The target was transcription elongation factor GreA.

Target sequence: MTREPVRMTRQGKERLEEQLQYLKTTRREQISEYMGKAIEDGDLRESAAYDEARMQQSENEAKIAEIEAQLERAQIMKDEEIDTSAVGVGARVIVEDAQNKQRTLEIVGSFEVDVLKGKISDASPMGQALLGKRPGESAVWPGPKGNVSLKVISVEYP

Starting binder sequence: SDDEEVSFEDVRKKLSELYADKKKAERIARIIKRFFKKKDGKVTRKELEEEMQKLLRQGILPMWVILKFFDD

Backbone model:
Amino acid sequence: MTREPVRMTRQGKERLEEQLQYLKTTRREQISEYMGKAIEDGDLRESAAYDEARMQQSENEAKIAEIEAQLERAQIMKDEEIDTSAVGVGARVIVEDAQNKQRTLEIVGSFEVDVLKGKISDASPMGQALLGKRPGESAVWPGPKGNVSLKVISVEYP
Amino acid sequence: SDDEEVSFEDVRKKLSELYADKKKAERIARIIKRFFKKKDGKVTRKELEEEMQKLLRQGILPMWVILKFFDD
């Protein structure tokens, strides 16, 4: 394979491995149960529930394949390669909005999201806009009332 | 406080302030109104917080809206 390695932190790899285990075990079982209930309707009509379960299955298997491909190419970053001055997964970030309100945010994986405690998904538009930013830089993304801007005030890794 | 009752009218008003698209705000308000009806109109702040995080996971509400909704 000539593809470039996927660089990640050790914690990032562990989160992917946990997600993969969930998708391969618990999520597959949930989808199988959903399909079983859709089939129990026993109706000659094409069931929307059965079609939905088939789509969820396809999506779950595609996600599994994507994560497996990333892990196959994974290269754990050395300590000297980690830029702790920039927002990354695991960062605790102080931001300031256009109304000069400061918030403390923590960038987390999808399973750890808790918006009311400031735990923001790295996969969300907000999280994606913050990733890679340094103190003094602004994250901008489209929101429901136009573009939203947050200024990064500080970044730390506890 | 977590136990304080929340008025649906306050929710509807605040959603309309957070969205430029008033039709989208109204659609979201209708979804939340069904939740209020299930609770016979007696929804606590904690229950609303939980429902909004459920709507986040369903892709109905963005994170920024939830953050702004519970500001102040």

All structures and binding outcomes described here were computed predictions, not measurements.

The first candidate changed alanine 20 to lysine in a loop of the starting binder, which served as the initial template (the best design so far). Ala20 made a backbone-to-backbone hydrogen bond with target Pro144 and rested against target Lys145. The variant's predicted interaction kept about the strength of the template, which stayed in place. Lys20 made the same contacts, probably because a backbone bond depends little on the side chain.

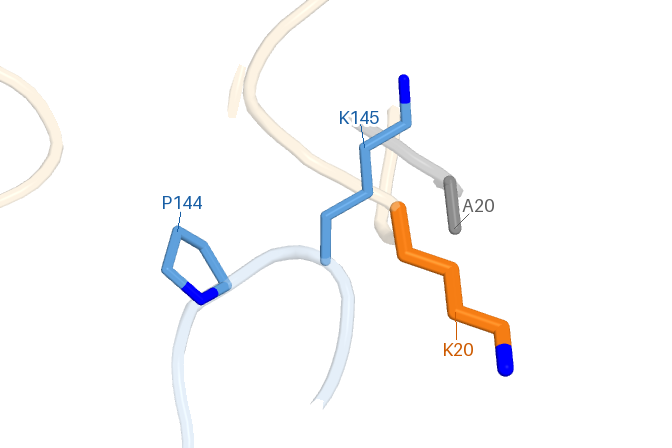
Alanine 20 to lysine beside target Pro144 and Lys145, with the old side chain gray, the new one orange and target residues blue. The close-ups each come from a single predicted structure, whose polar contacts are dashed; some don't hold up in repeat predictions, and the text doesn't count them.

The next candidate combined tryptophan 64 to lysine with valine 65 to isoleucine in helix 4. Trp64 lay against target Arg103, Met126, Trp141, Val148 and Leu150, while Val65 touched target Pro144. When introduced into this binder, the pair severely impaired predicted binding. No reliable bound arrangement emerged. Replacing a broad aromatic ring with a charge on a mostly hydrophobic patch was a plausible cause, although the edits were not separated.

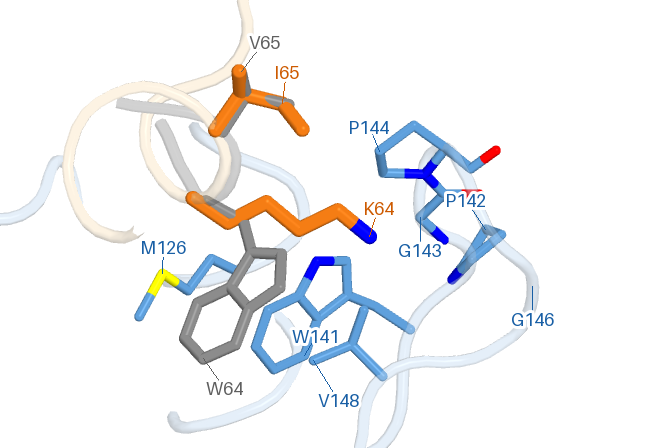
Tryptophan 64 to lysine and valine 65 to isoleucine, overlaid on the template's pose near target Met126, Trp141, Pro144 and Val148.

In helix 3, leucine 56 to asparagine replaced a residue that only grazed target Val113 and Val115. With this edit, the binder ended up binding far worse in the prediction. It could not be placed on the target with confidence. Such light contacts hardly explained the loss, but leucine may have supported the binder's own fold in a way that polar asparagine, a poor helix former, could not.

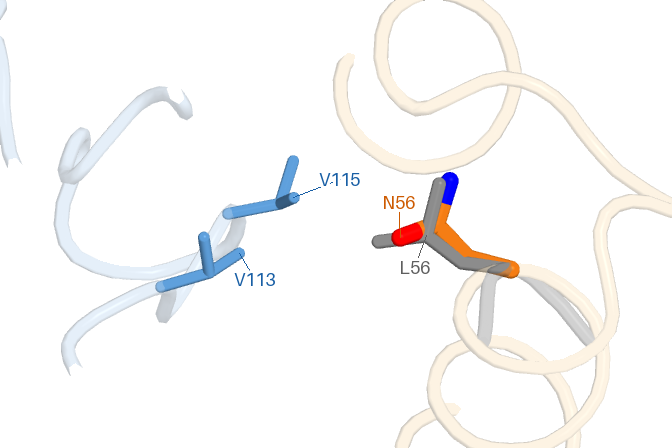
Leucine 56 to asparagine, overlaid on the template's pose near target Val113 and Val115.

Another candidate paired glutamate 17 to aspartate, in helix 1, with alanine 20 to lysine. Glu17 had a backbone hydrogen bond to target Lys145, and Ala20 met target Pro144 and Lys145. Where both edits were made, predicted affinity climbed, and this candidate became the template. The new residues kept the same contacts, which left the gain unexplained. Since Lys20 alone had been neutral, the shorter Asp17 probably mattered, by itself or together with the lysine.

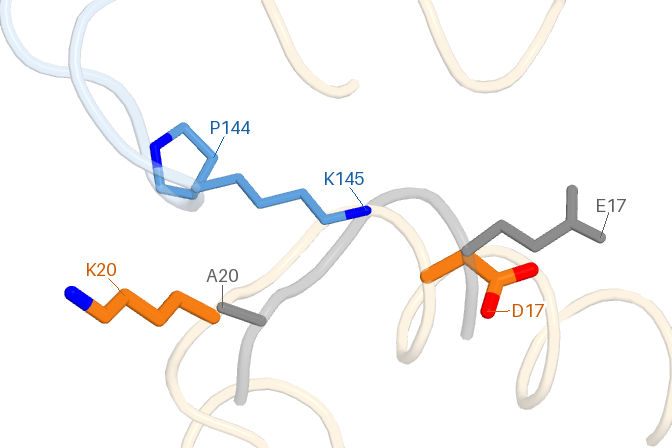
Glutamate 17 to aspartate and alanine 20 to lysine beside target Pro144 and Lys145.

Methionine 63 to alanine shortened a helix 4 side chain that touched target Val113, Val115, Ile120, Ser121 and Ser124. The modelled interaction gained strength over the template, and the edit was carried forward. Ala63 touched only target Val115. Elsewhere, binder Gln53 gained a hydrogen bond to target Asp114 and binder Leu56 settled against Val115, while binder Lys68 lost a salt bridge to target Asp97. Removing bulk may have let helix 3 sit closer to this target loop.

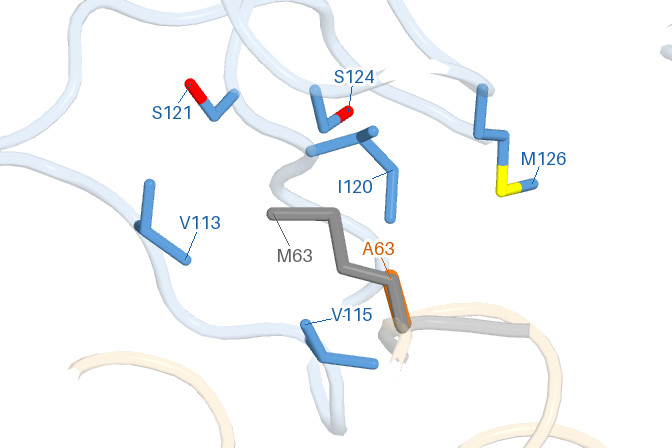
Methionine 63 to alanine among target Val113, Val115, Ile120, Ser121 and Ser124.

Tryptophan 64 to glutamate put an acid in place of the ring lying on the target patch around Met126 and Trp141. Introduced into the template, it greatly impaired predicted binding. Glu64 hydrogen-bonded to target Trp141 and touched Pro144, but lost the ring's other partners. Binder Ile60 now reached target Glu52 and Gln56, suggesting a shifted pose. A polar contact apparently could not replace broad hydrophobic burial.

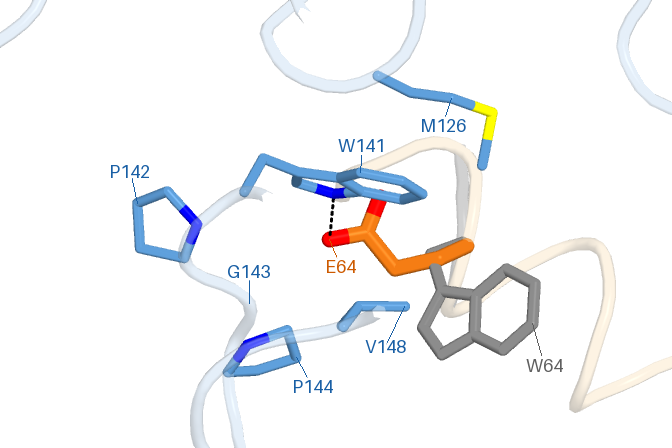
Tryptophan 64 to glutamate near target Met126, Trp141 and Pro144, with the template overlaid on the new pose.

Farther along helix 4, phenylalanine 70 to leucine altered a residue resting on target Leu116. After this edit, the binder was predicted to bind better, and it became the template. Leu70 still met Leu116, and binder Gln53 gained packing against target Asp114, although binder Ala63 and Ile66 lost contact with target Val115 and Leu116, respectively. The smaller aliphatic side chain may have fitted the loop more comfortably than a rigid ring.

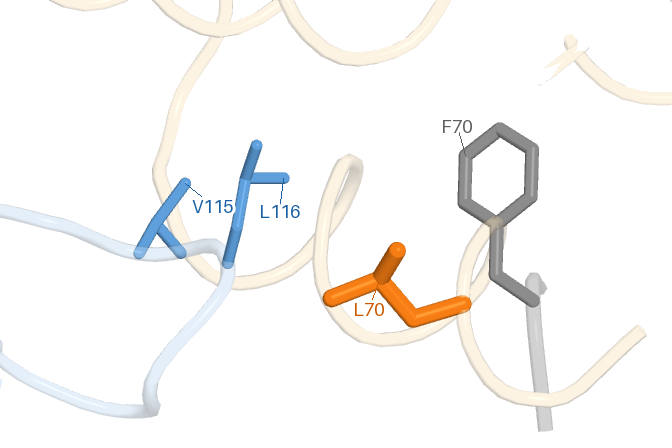
Phenylalanine 70 to leucine beside target Val115 and Leu116.

Leucine 18 to glutamate changed a helix 1 residue that brushed target Pro144 and Lys145. Where this edit was made, computed affinity fell steeply. Glu18 formed a salt bridge with Lys145, while binder Arg27, Arg30 and Ile31 picked up contacts around target Ala48 and Glu52. Losing the leucine may have disturbed the binder's helix packing or orientation, at a cost the new charge pairs did not repay.

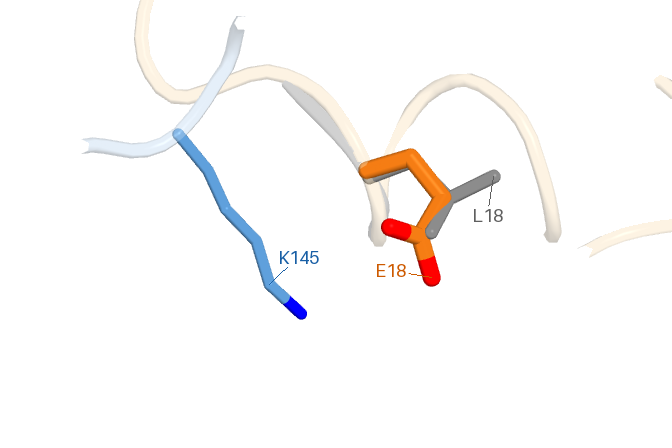
Leucine 18 to glutamate near target Lys145, with the template overlaid on the new pose.

The following candidate changed valine 65 to arginine, at a helix 4 position by then only lightly touching target Pro144. Its predicted interaction lost a great deal of strength against the template. No trustworthy pose was found. A long, charged side chain may have been hard to accommodate between the binder and the target's Pro144 loop.

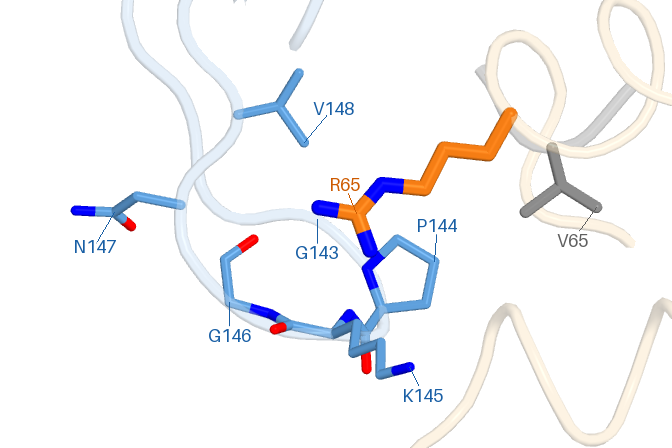
Valine 65 to arginine, overlaid on the template's pose beside target Gly143 through Val148.

In helix 2, arginine 34 to lysine exchanged a residue that had no consistent contact with the target. When introduced, it had essentially no effect on modelled binding, and the template kept its arginine. Lys34 just reached target Asp41. Retaining a flexible positive side chain away from the main interface probably changed little.

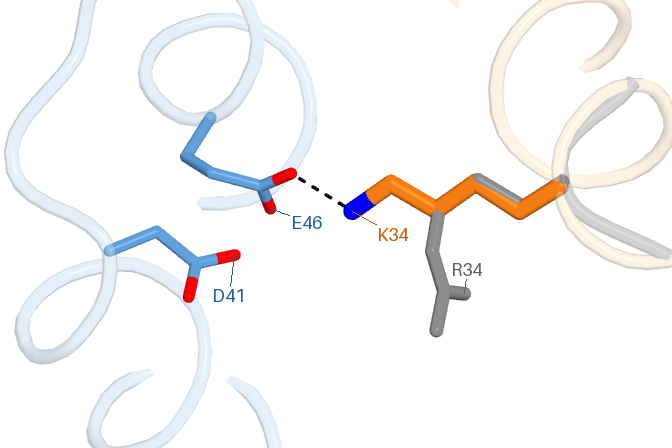
Arginine 34 to lysine near target Asp41 and Glu46, with the template overlaid on the new pose.

Arginine 57 to asparagine, in helix 3, came together with aspartate 71 to threonine, in helix 4. Arg57 skimmed target Val113, whereas Asp71 lay against target Lys101 and formed a salt bridge with target Arg103. As for this pair, the binder ended up with far worse predicted binding. Its placement became uncertain. Losing the acid beside these basic residues could have been responsible, as could a less stable helix 3, and neither edit was tested alone.

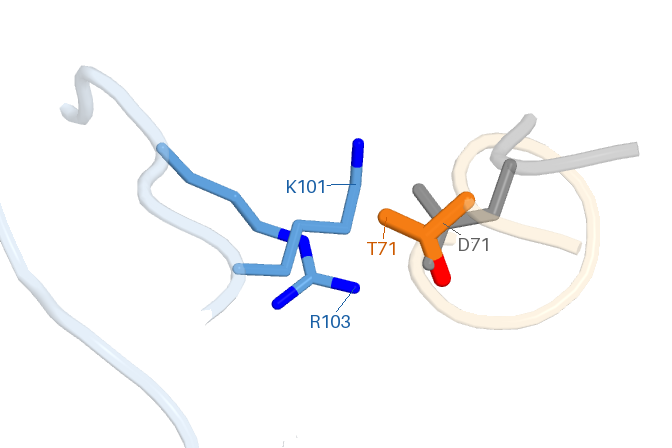
Aspartate 71 to threonine, overlaid on the template's pose near target Lys101 and Arg103.

Another pair joined lysine 54 to arginine with lysine 68 to glutamate. Lys54, in helix 3, had no lasting target contact, and Lys68, in helix 4, sat near the like charge of target Arg103. With both edits made, predicted affinity dropped. Arg54 still found no steady partner, while Glu68 formed a salt bridge with Arg103. That seemingly favorable contact did not explain the decline, which could not be assigned to either edit.

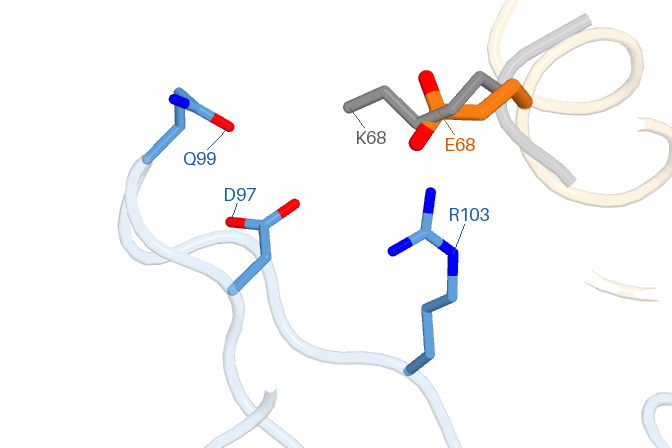
Lysine 68 to glutamate near target Asp97, Gln99 and Arg103.

Leucine 67 to phenylalanine enlarged a helix 4 residue nestled against target Val115 and Met126. The variant's computed interaction roughly matched the template's strength, so Leu67 stayed. Phe67 kept both partners and also reached target Arg103, Leu105, Gly118 and Ile120. The site seemed to accept a larger hydrophobic group without rewarding the extra contact.

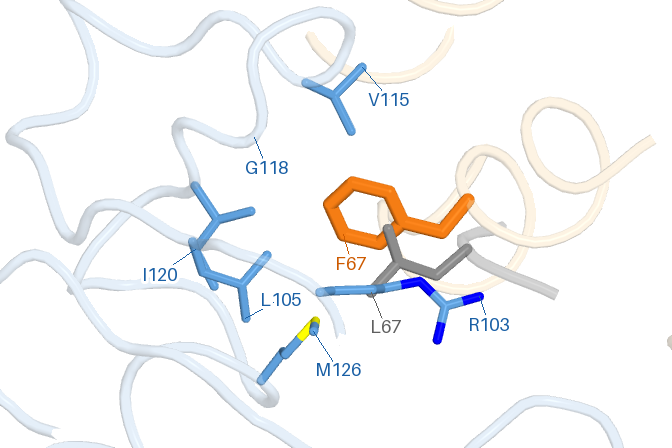
Leucine 67 to phenylalanine among target Arg103, Leu105, Val115, Gly118, Ile120 and Met126.

Tryptophan 64 to aspartate placed a short acid where the ring met target Arg103, Met126, Trp141, Val148 and Leu150. In this binder, the edit sharply impaired expected binding. The complex had no dependable arrangement. As with lysine and glutamate here, a charged group probably could not cover the largely nonpolar surface and was costly to remove from water.

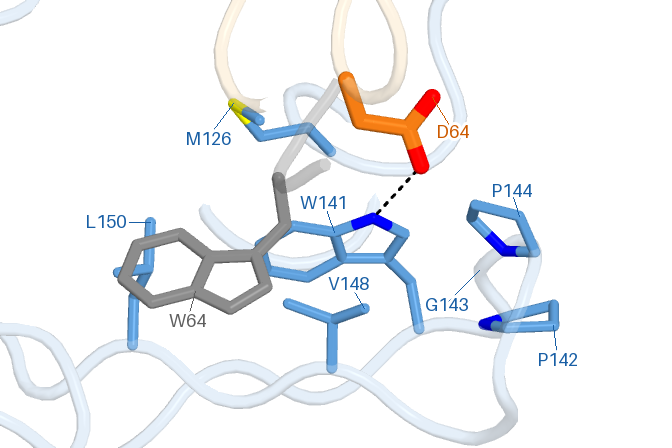
Tryptophan 64 to aspartate near target Met126, Trp141, Val148 and Leu150.

Arginine 34 to phenylalanine put a ring at the helix 2 position that lacked a regular target partner. With this edit, the binder ended up binding worse in the prediction. Phe34 leaned on target Arg45, outside the main site. Given that lysine had been tolerated, this position may have preferred a charged, water-friendly side chain.

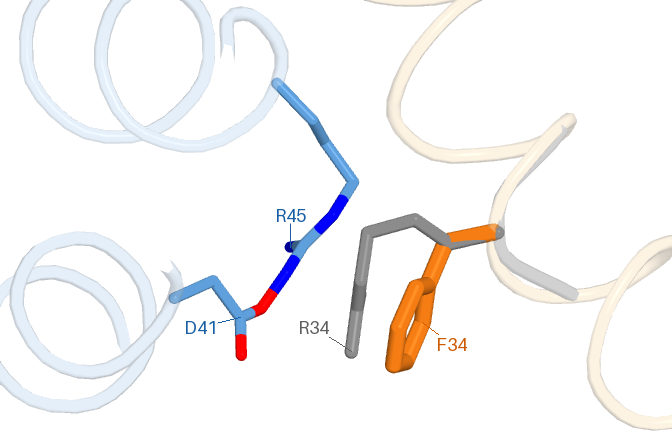
Arginine 34 to phenylalanine near target Asp41 and Arg45, with the template overlaid on the new pose.

Leucine 67 to arginine brought a charge to the residue lying against target Val115 and Met126. Where this edit was made, modelled affinity plunged. No convincing bound position remained. Since leucine and phenylalanine both served here, the likely problem was burying a positive charge among hydrophobic residues and close to target Arg103.

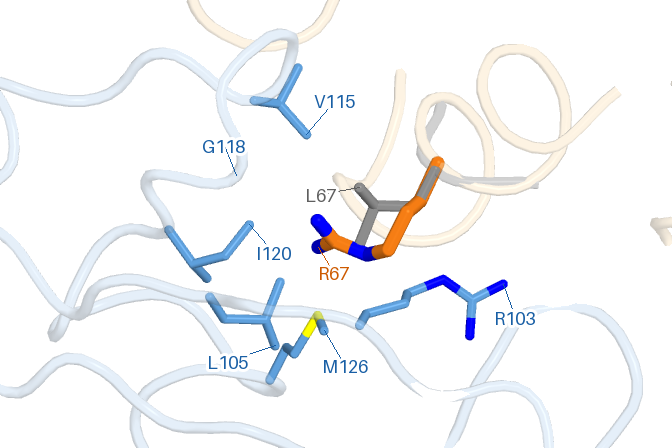
Leucine 67 to arginine, overlaid on the template's pose near target Arg103, Val115, Ile120 and Met126.

Glutamine 53 to alanine trimmed a helix 3 residue that lay along target Asp114, Val115 and Leu116, hydrogen-bonding to Asp114 and the backbone of Val115. The variant's predicted interaction was far weaker than the template's. Its docking could not be established with confidence. Alanine could supply neither the side-chain hydrogen bonds nor the reach of glutamine, which had probably anchored the helix to this loop.

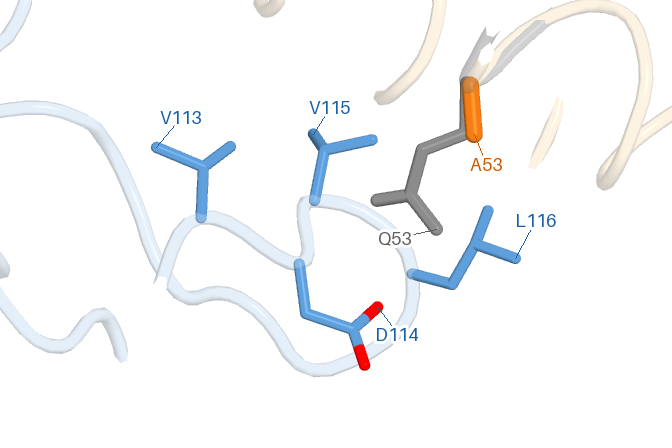
Glutamine 53 to alanine, overlaid on the template's pose near target Val113, Asp114, Val115 and Leu116.

The best design overall carried glutamate 17 to aspartate, alanine 20 to lysine, methionine 63 to alanine and phenylalanine 70 to leucine. It was predicted to bind far better than the starting binder, with a confidently modelled interface.

Final binder sequence: SDDEEVSFEDVRKKLSDLYKDKKKAERIARIIKRFFKKKDGKVTRKELEEEMQKLLRQGILPAWVILKFLDD

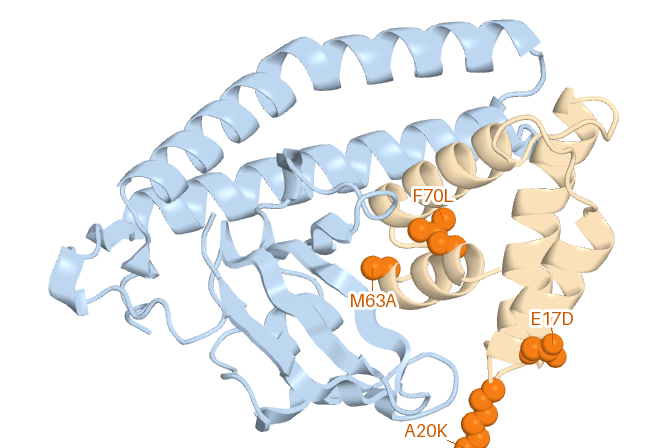
The whole final complex, with the target pale blue, the binder pale orange and side chains that differ from the start as orange spheres.

The predictions favored a binder with hydrophobic anchors on helix 4: tryptophan at 64 against the target's Met126 and Trp141 patch, and leucine or phenylalanine at 67 against target Val115 and Met126. Along the target loop from Val113 to Leu116, they favored a hydrogen-bonding glutamine at binder position 53, accompanied by nonpolar Leu56 and Ile66. Less bulk suited this loop at two binder positions, with alanine preferred to methionine at 63 and leucine to phenylalanine at 70. At the edges, binder Asp17 and Lys20, adopted together, held target Lys145 and Pro144 through backbone hydrogen bonds. Binder Asp71 paired with target Arg103, though its own contribution was never isolated.

The predictions argued against charged residues at binder position 64, arginine at 65 or 67, polar replacements for Leu18 or Leu56, alanine at 53 and phenylalanine at 34. Added salt bridges and wider contact were poor guides by themselves, and the favored designs kept their hydrophobic anchors and loop hydrogen bonds while shedding nearby bulk.